Q: What surface does the binder cover? The target is a DUF1810 family protein from Segatella, possibly just one domain, and the binder is a 92-residue miniprotein.

Target: MTKVVFGREIVPFDTEEEWEKFWERESGRPSRHIRAQDSWNTYNTALQEIKNGKKETHWMWFIFPQMASLGKSFKSKYYGFNRIIDANAYLCHPITGNRLIECTEAFLNQPNSAYEVFGNDVIKFRSCMLLFDARCDNKDNPFRKVLIREHWLF

Starting binder: KKFKLFDFDANPDNKEDAVDTTAKFVLALFDDYGDSDDEGLSKLDLLKKANKDFKQFLKKFPPELRPIAYQVFLRRLSIFFGFDDEDFPKLQ

Structure prediction before any mutation:
């Protein structure tokens, strides 16, 4: 099954068997991120804090995910993507993909810099924007708009 | 069919396209290595393999773009996978 996301045809998995294994493993893909986002109204809190121009509570790892770092913390291993195909599935997914885009556009629609909004978590935001821009073929995508505005392309 | 590491369009003609191609290569490279799995390769072994593979790939770039592409390669390794300044000197 393919989906076009910002100019890229994304096949979340190479085979139907991998589709089925992913769903069994994640209980409805990508379930760990959705569970965190849905807990304690966290998604709506994160979205509102971004719109207000200042992150004040903890949600970075599962609102703006990144690749899992080699030999790093439990949270990096738990929320980070081990494979590009998992990042593709996240972006392709109607819940997590739409939430990622919505939060990214909320950042673009407020006037503060990424450092002003995210403080020390700005490096996680940058990693996320670089990752998902790399999954898009269309350079007119919201992740790239962030990279241009923040001077992070290079 | 399995995704081949070196089937990218590797013919960028400006800095932005070289950066984009390099970022995609770094992600594909470690995706490929991660599934070679439980071979017990160290972080340094993976870095050395990535460096060798990218230098081969870089031959497809116009010569004037190769230096910035290599700088971006190292930076994307750091950003995506946590390699740091202590790792890169060990490539010698």
């Amino acid at each position: 099954m393919t989906k076009v996301v910002f100019g890229r045809e994304i096949v979340p998995f190479d085979t139907e068997e991998e589709w089925e294994k992913f769903w069994e493993r994640e209980s409805g893909r990508p379930s760990r991120h959705i569970r965190a986002q849905d807990s304690w109204n966290t998604y709506n809190t994160a979205l509102q804090e971004i719109k207000n121009g200042k992150k004040e509570t903890h949600w970075m790892w599962f609102i703006f995910p990144q690749m899992a770092s080699l030999g790093k913390s439990f949270k990096s291993k738990y929320y980070g993507f081990n494979r590009i195909i998992d990042a593709n599935a996240y972006l392709c997914h109607p819940i997590t993909g739409n939430r990622l885009i919505e939060c990214t556009e909320a950042f673009l629609n407020q006037p503060n810099s990424a450092y002003e909004v995210f403080g020390n978590d700005v490096i996680k935001f940058r990693s996320c924007m670089l990752l998902f821009d790399a999954r898009c073929d269309n350079k007119d995508n919201p992740f790239r708009k962030v990279l241009i505005r923040e001077h992070w392309l290079f | 069919k399995k995704f081949k590491l070196f089937d990218f369009d590797a013919n960028p003609d400006n800095k932005e396209d070289a950066v984009d191609t390099t970022a995609k290569f770094v992600l594909a490279l470690f995706d490929d290595y991660g599934d070679s799995d439980d071979e017990g390769l160290s972080k340094l072994d993976l870095l050395k393999k990535a460096n060798k593979d990218f230098k081969q790939f870089l031959k497809k770039f116009p010569p004037e773009l190769r230096p910035i592409a290599y700088q971006v390669f190292l930076r994307r390794l750091s950003i995506f996978f946590g390699f740091d300044d202590e790792d890169f000197p060990k490539l010698q």

A: It covers a largely helical face with hydrophobic M67, L70, I84, L130 and L131, flanked by charged D133, D137, K139 and R144 and the terminal W152, L153 and F154. The binder meets it mainly through helices 1 and 3. Every structure and outcome here is computed, and none has been confirmed by experiment.

Q: Taking the starting binder as the reference, what does K to D at position 43 do?

A: The variant ranks far worse, with no reliable bound arrangement. Binder K43, in helix 2, lies near the target's K72, so reversing its charge might seem attractive. That contact does not explain the result.

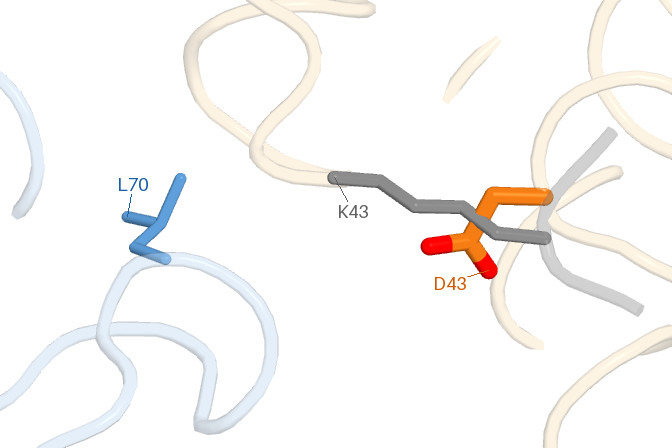
K to D at position 43 beside target L70, with the old side chain gray, the new one orange and target residues blue. In every panel, a dashed line is a polar contact in that particular model; the text counts only contacts that most of the models share.

Q: What about V to F at position 19, L to G at 27 and F to S at 30?

A: Together they are predicted to be strongly deleterious, leaving placement uncertain. In helix 1, V19 touches target F154 and L27 rests against target M67, I84 and L131, while F30 has no consistent partner. Glycine removes a hydrophobic side chain and can weaken a helix, but the three effects cannot be separated.

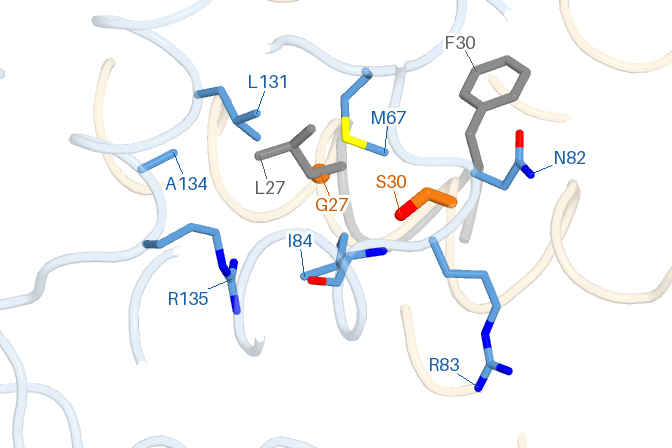
L to G at position 27 and F to S at 30, designs superimposed, near target M67, I84 and L131.

Q: And E to D at position 16, L to F at 27 and L to Y at 46?

A: This variant also ranks far worse and cannot be placed reliably. Aspartate may be too short to keep the salt bridge from binder E16 to target R144. The rings may crowd position 27 or position 46, where leucine only grazes target L70.

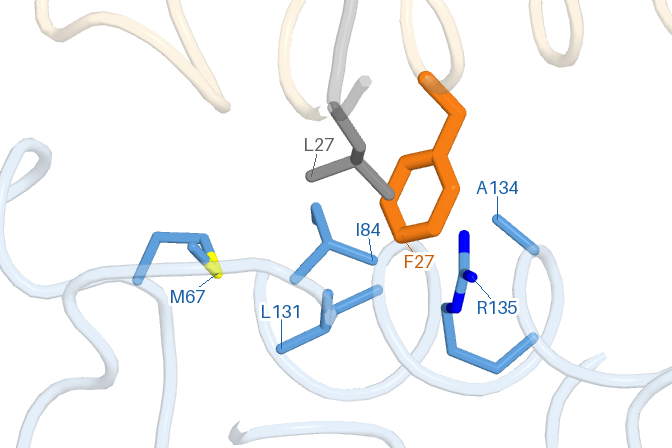
L to F at position 27, with target M67, I84 and L131.

Q: How do D to H at position 17, K to R at 24 and I to T at 68 fare?

A: They are expected to hurt badly, and no dependable complex emerges. Binder D17 pairs with target K139, binder K24 pairs with target D137 near R8, and binder I68 contacts target F154. Losing an acid, reshaping a base or adding polarity could each contribute.

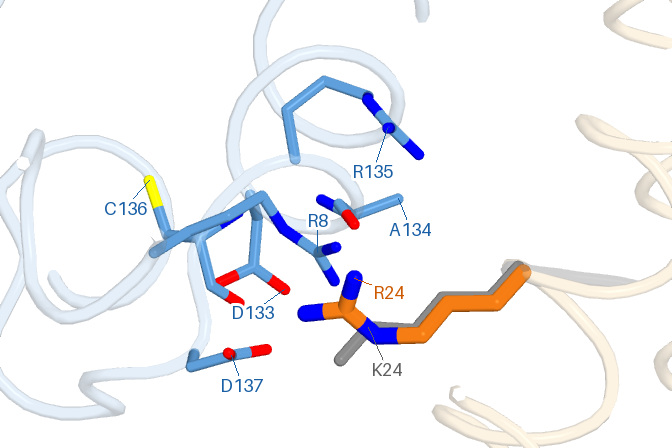
K to R at position 24, designs superimposed, with target R8 and D137.

Q: What follows from N to P at position 11, L to K at 46 and R to Y at 76?

A: The set is computed to be highly unfavorable, with uncertain docking. Tyrosine may not replace the hydrogen bond from binder R76 to the backbone of target L153. Proline constrains a loop with no regular target contact, and lysine puts a charge near target L70. No single cause stands out.

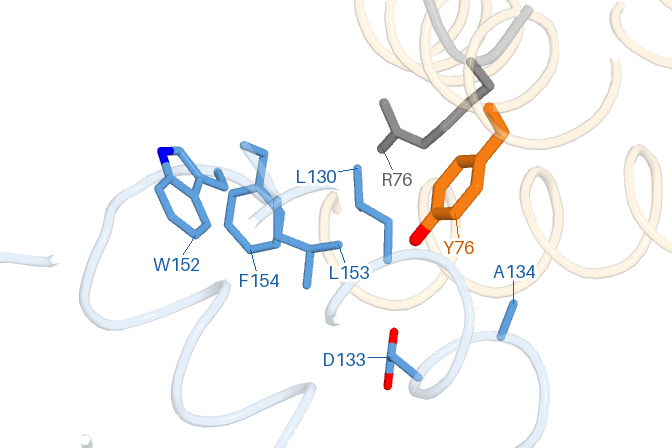
R to Y at position 76, with target L130, W152, L153 and F154.

Q: Consider V to A at position 72, R to H at 76 and I to A at 79.

A: The variant ranks better and becomes the reference. All three sit in helix 3. Position 72 has no stable contact before or after. H76 trades the bond to target L153 for contact with L130, and A79 still meets target S127 and L130. Binder R75 gains a hydrogen bond to the backbone of target W152, while binder K24 loses its salt bridge to D137. Smaller side chains may let the helix settle better, though the credit is shared.

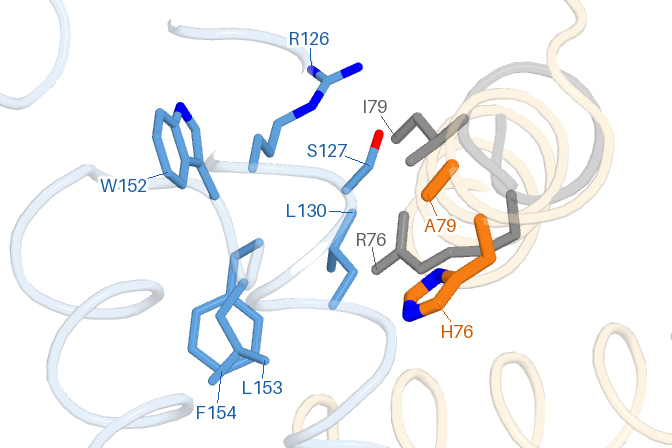
I to A at position 79 and R to H at 76, with target S127, L130 and L153.

Q: What of D to E at position 20, D to R at 31 and R to K at 75?

A: They are predicted to impair binding severely, with no trustworthy placement. Binder D20 forms salt bridges with target K139 and R144, and binder D31 lies against target I84. Binder R75 hydrogen-bonds to the backbone of target W152 and L153, which lysine may not manage. Any of these could be disturbed.

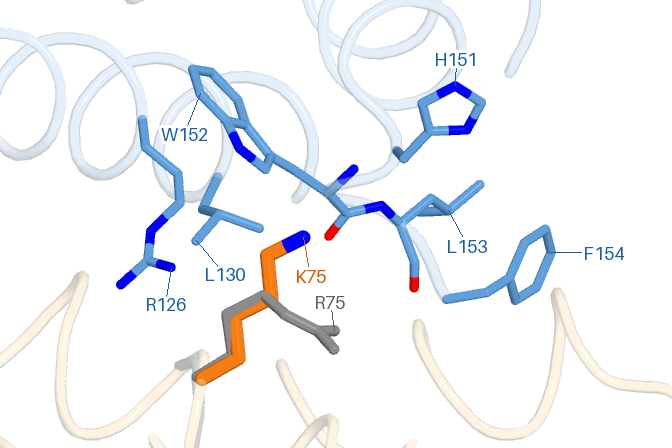
R to K at position 75, designs superimposed, with target R126, W152 and L153.

Q: Suppose D to E at position 20 comes with K to R at 15 and L to A at 46.

A: That ranks far worse, again without a clear bound position. Arginine alters the contact of binder K15 with target F154, and alanine trims a side chain at the edge of target L70. The shared glutamate is a suspect, but this variant does not isolate it.

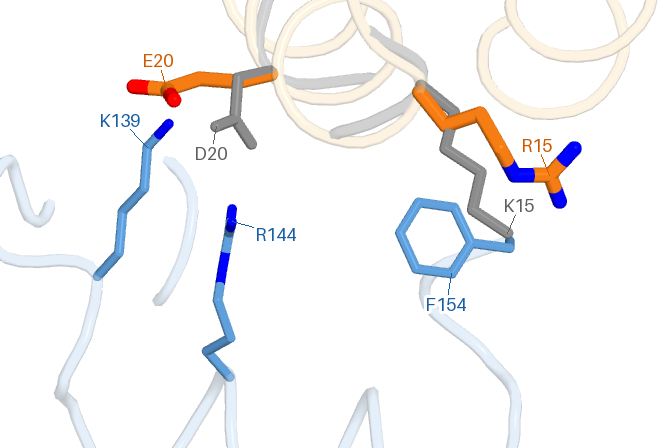
D to E at position 20 and K to R at 15, designs superimposed, with target K139, R144 and F154.

Q: How about K to V at position 15, V to A at 19 and R to Y at 75?

A: These are predicted to be beneficial, and all enter the reference. V15 only brushes target F154, while A19 stays against it. Y75 keeps the contact with target L130 and the hydrogen bond to W152, gives up the bond to L153, and now meets F154. It also removes a positive charge near target R126. Aromatic contact and reduced repulsion are plausible reasons, though tyrosine is not tested alone.

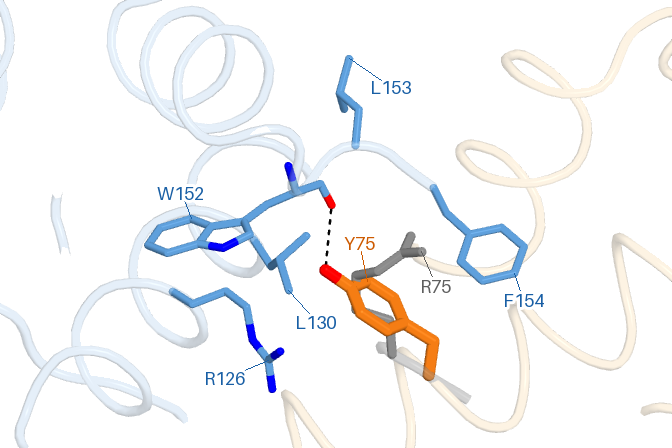
R to Y at position 75, with target R126, L130, W152 and F154.

Q: What does F to V at position 81 do?

A: It is expected to hurt greatly, leaving no reliable complex. Binder F81, in helix 3, rests on target M67 and makes a backbone-to-backbone hydrogen bond with target L70. Valine keeps the backbone groups, but may be too short to reach M67 and less comfortable in a helix.

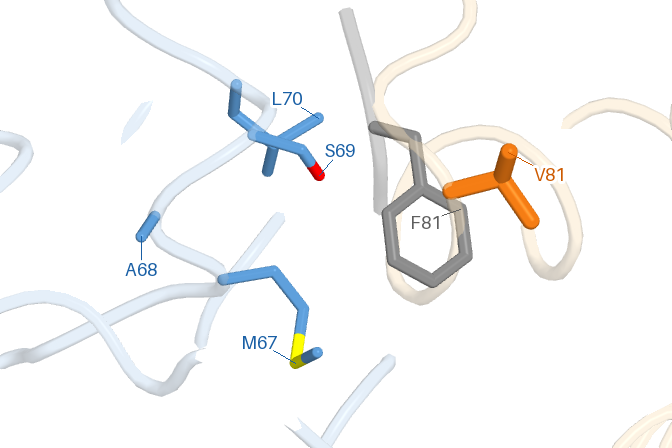
F to V at position 81, with target M67 and L70.

Q: And E to W at position 16, A to V at 72 and F to A at 81?

A: The combination ranks far worse, and its placement is unresolved. Tryptophan cannot form the salt bridges of binder E16 with target K139 and R144. Valine adds bulk where binder A72 now touches target F154, and alanine removes the ring from beside target M67. Each is a plausible cost.

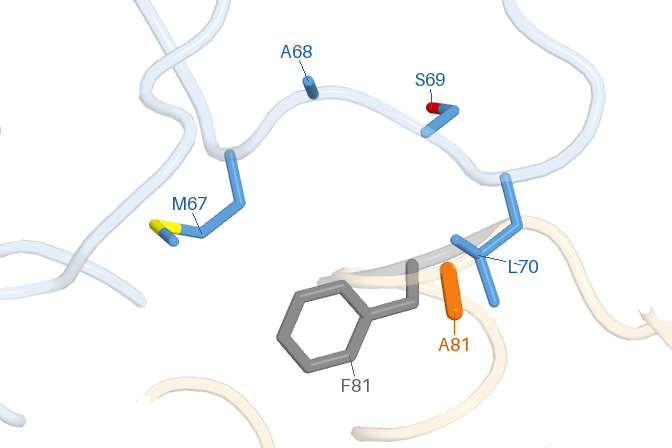
F to A at position 81, designs superimposed, with target M67 and L70.

Q: What happens with D to M at position 37, I to L at 68 and F to L at 81?

A: They are computed to be very unfavorable, with no settled docking. Binder D37 is a loop residue without a lasting partner, and binder I68 touches target F154. The result fits a need for the ring at position 81, although the accompanying substitutions blur that inference.

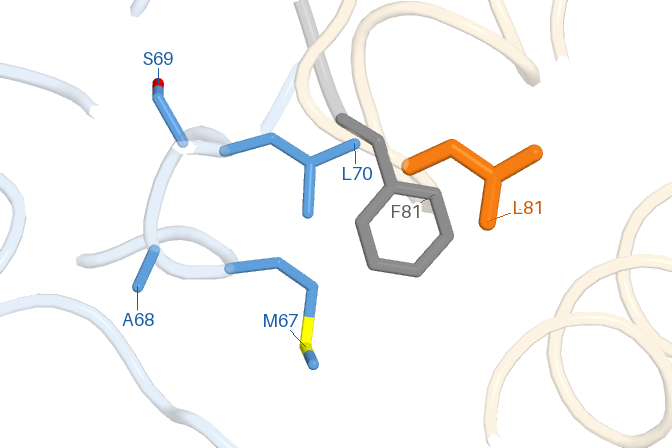
F to L at position 81, with target M67 and L70.

Q: What does D to E at position 20 do alone?

A: It ranks far worse, and the binder cannot be placed with confidence. Aspartate bridges target K139 and R144 while close to the target's acidic D133. Glutamate keeps the charge, so its extra length probably upsets that geometry. This could also account for both earlier variants containing it.

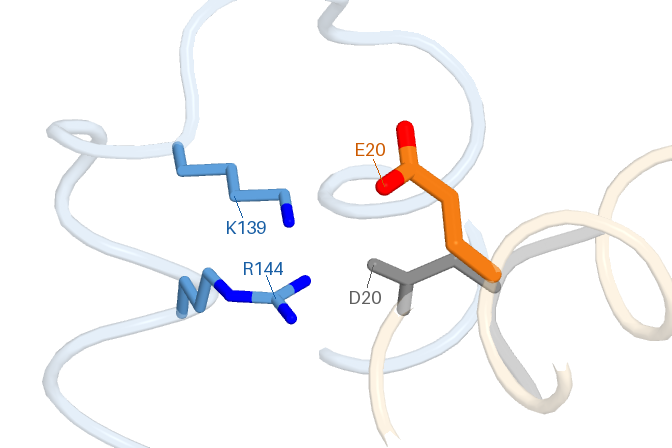
D to E at position 20, designs superimposed, with target K139 and R144.

Q: And L to K at position 46 alone?

A: This is predicted to improve binding and joins the reference. The leucine only skims target L70, and lysine has no persistent target contact. Binder K43 and F83 also lose touch with L70, as does the backbone of F81, so the contacts do not explain the gain. Its earlier poor showing came with other substitutions and a different reference.

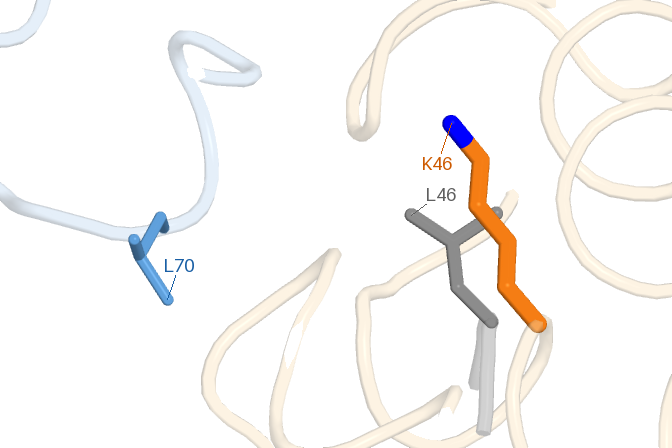
L to K at position 46, with target L70.

Q: What about I to L at position 68 by itself?

A: It is predicted to be neutral, so isoleucine stays. Both side chains lie against target F154, suggesting that either hydrophobic shape serves.

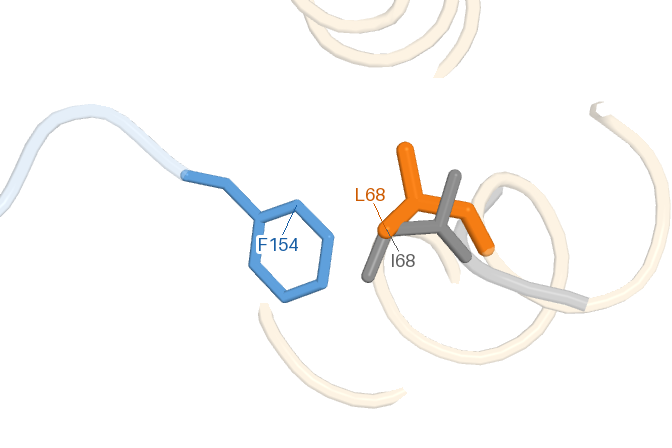
I to L at position 68, with target F154.

Q: How does A to V at position 79 fare?

A: The variant ranks worse. Valine keeps the hydrogen bond from the binder backbone to target S127 and adds side-chain contact with S127 and L130. More contact need not help: a branched residue may crowd this spot, consistent with the gain when isoleucine was among the residues replaced.

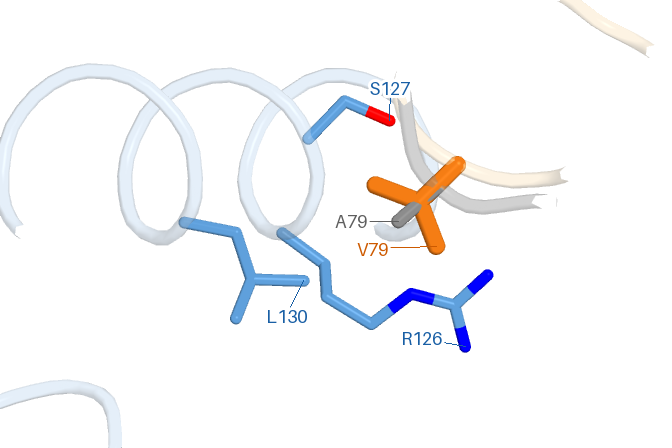
A to V at position 79, with target S127 and L130.

Q: What of F to V at position 30, I to L at 68 and F to L at 88?

A: They are predicted to be strongly deleterious. The binder adopts a different orientation, and L68 no longer reaches target F154. Positions 30 and 88 lack consistent target contacts before and after. Since leucine at 68 is neutral alone, the phenylalanines may support the binder's own fold.

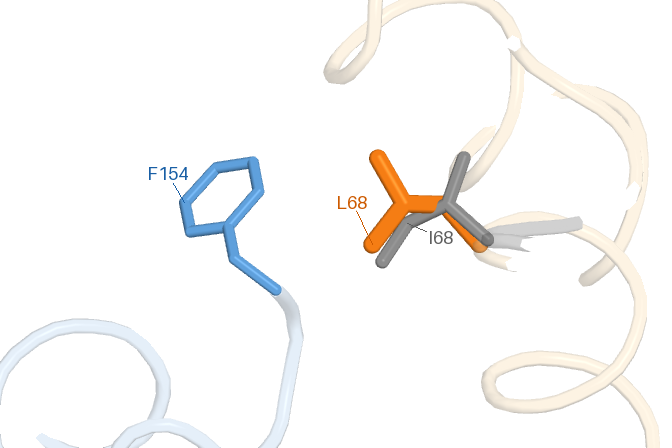
I to L at position 68, designs superimposed, with target F154.

Q: Which design is best overall?

A: The one carrying V15, A19, K46, A72, Y75, H76 and A79. It ranks far better than the start, with a confidently predicted interface.

Final binder: KKFKLFDFDANPDNVEDAADTTAKFVLALFDDYGDSDDEGLSKLDKLKKANKDFKQFLKKFPPELRPIAYQAFLYHLSAFFGFDDEDFPKLQ

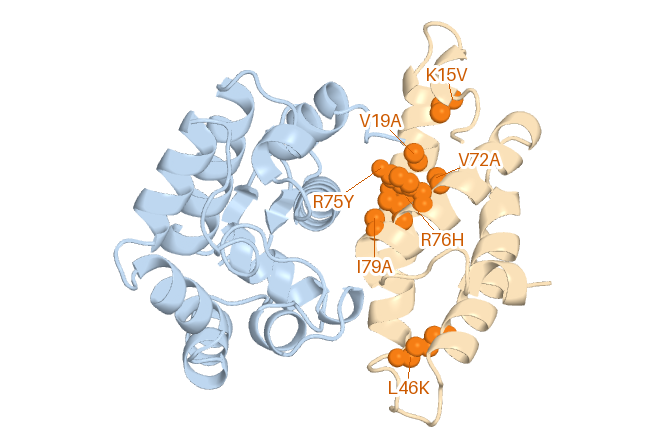
The final complex, target pale blue and binder pale orange, with side chains that differ from the start as orange spheres.

Q: What does this target want from a binder?

A: The predictions favor acids at binder positions 16 and 20 facing target K139 and R144, specifically aspartate at 20. Binder K24 pairs with target D137, and binder D31 bonds to the backbone of target I84.

Hydrophobic binder residues L27, F80 and F81 together cover target M67, I84, L130 and L131. Around target F154, the favored design has small residues at 19 and 72, isoleucine or leucine at 68, and tyrosine at 75, which also bonds to the backbone of target W152. Alanine suits position 79 and lysine suits 46.

The predictions disfavor glutamate at 20, aspartate at 43, and valine at 79 or 81. On the weaker evidence of combined substitutions, they also argue against replacing binder L27 or shrinking F30 and F88.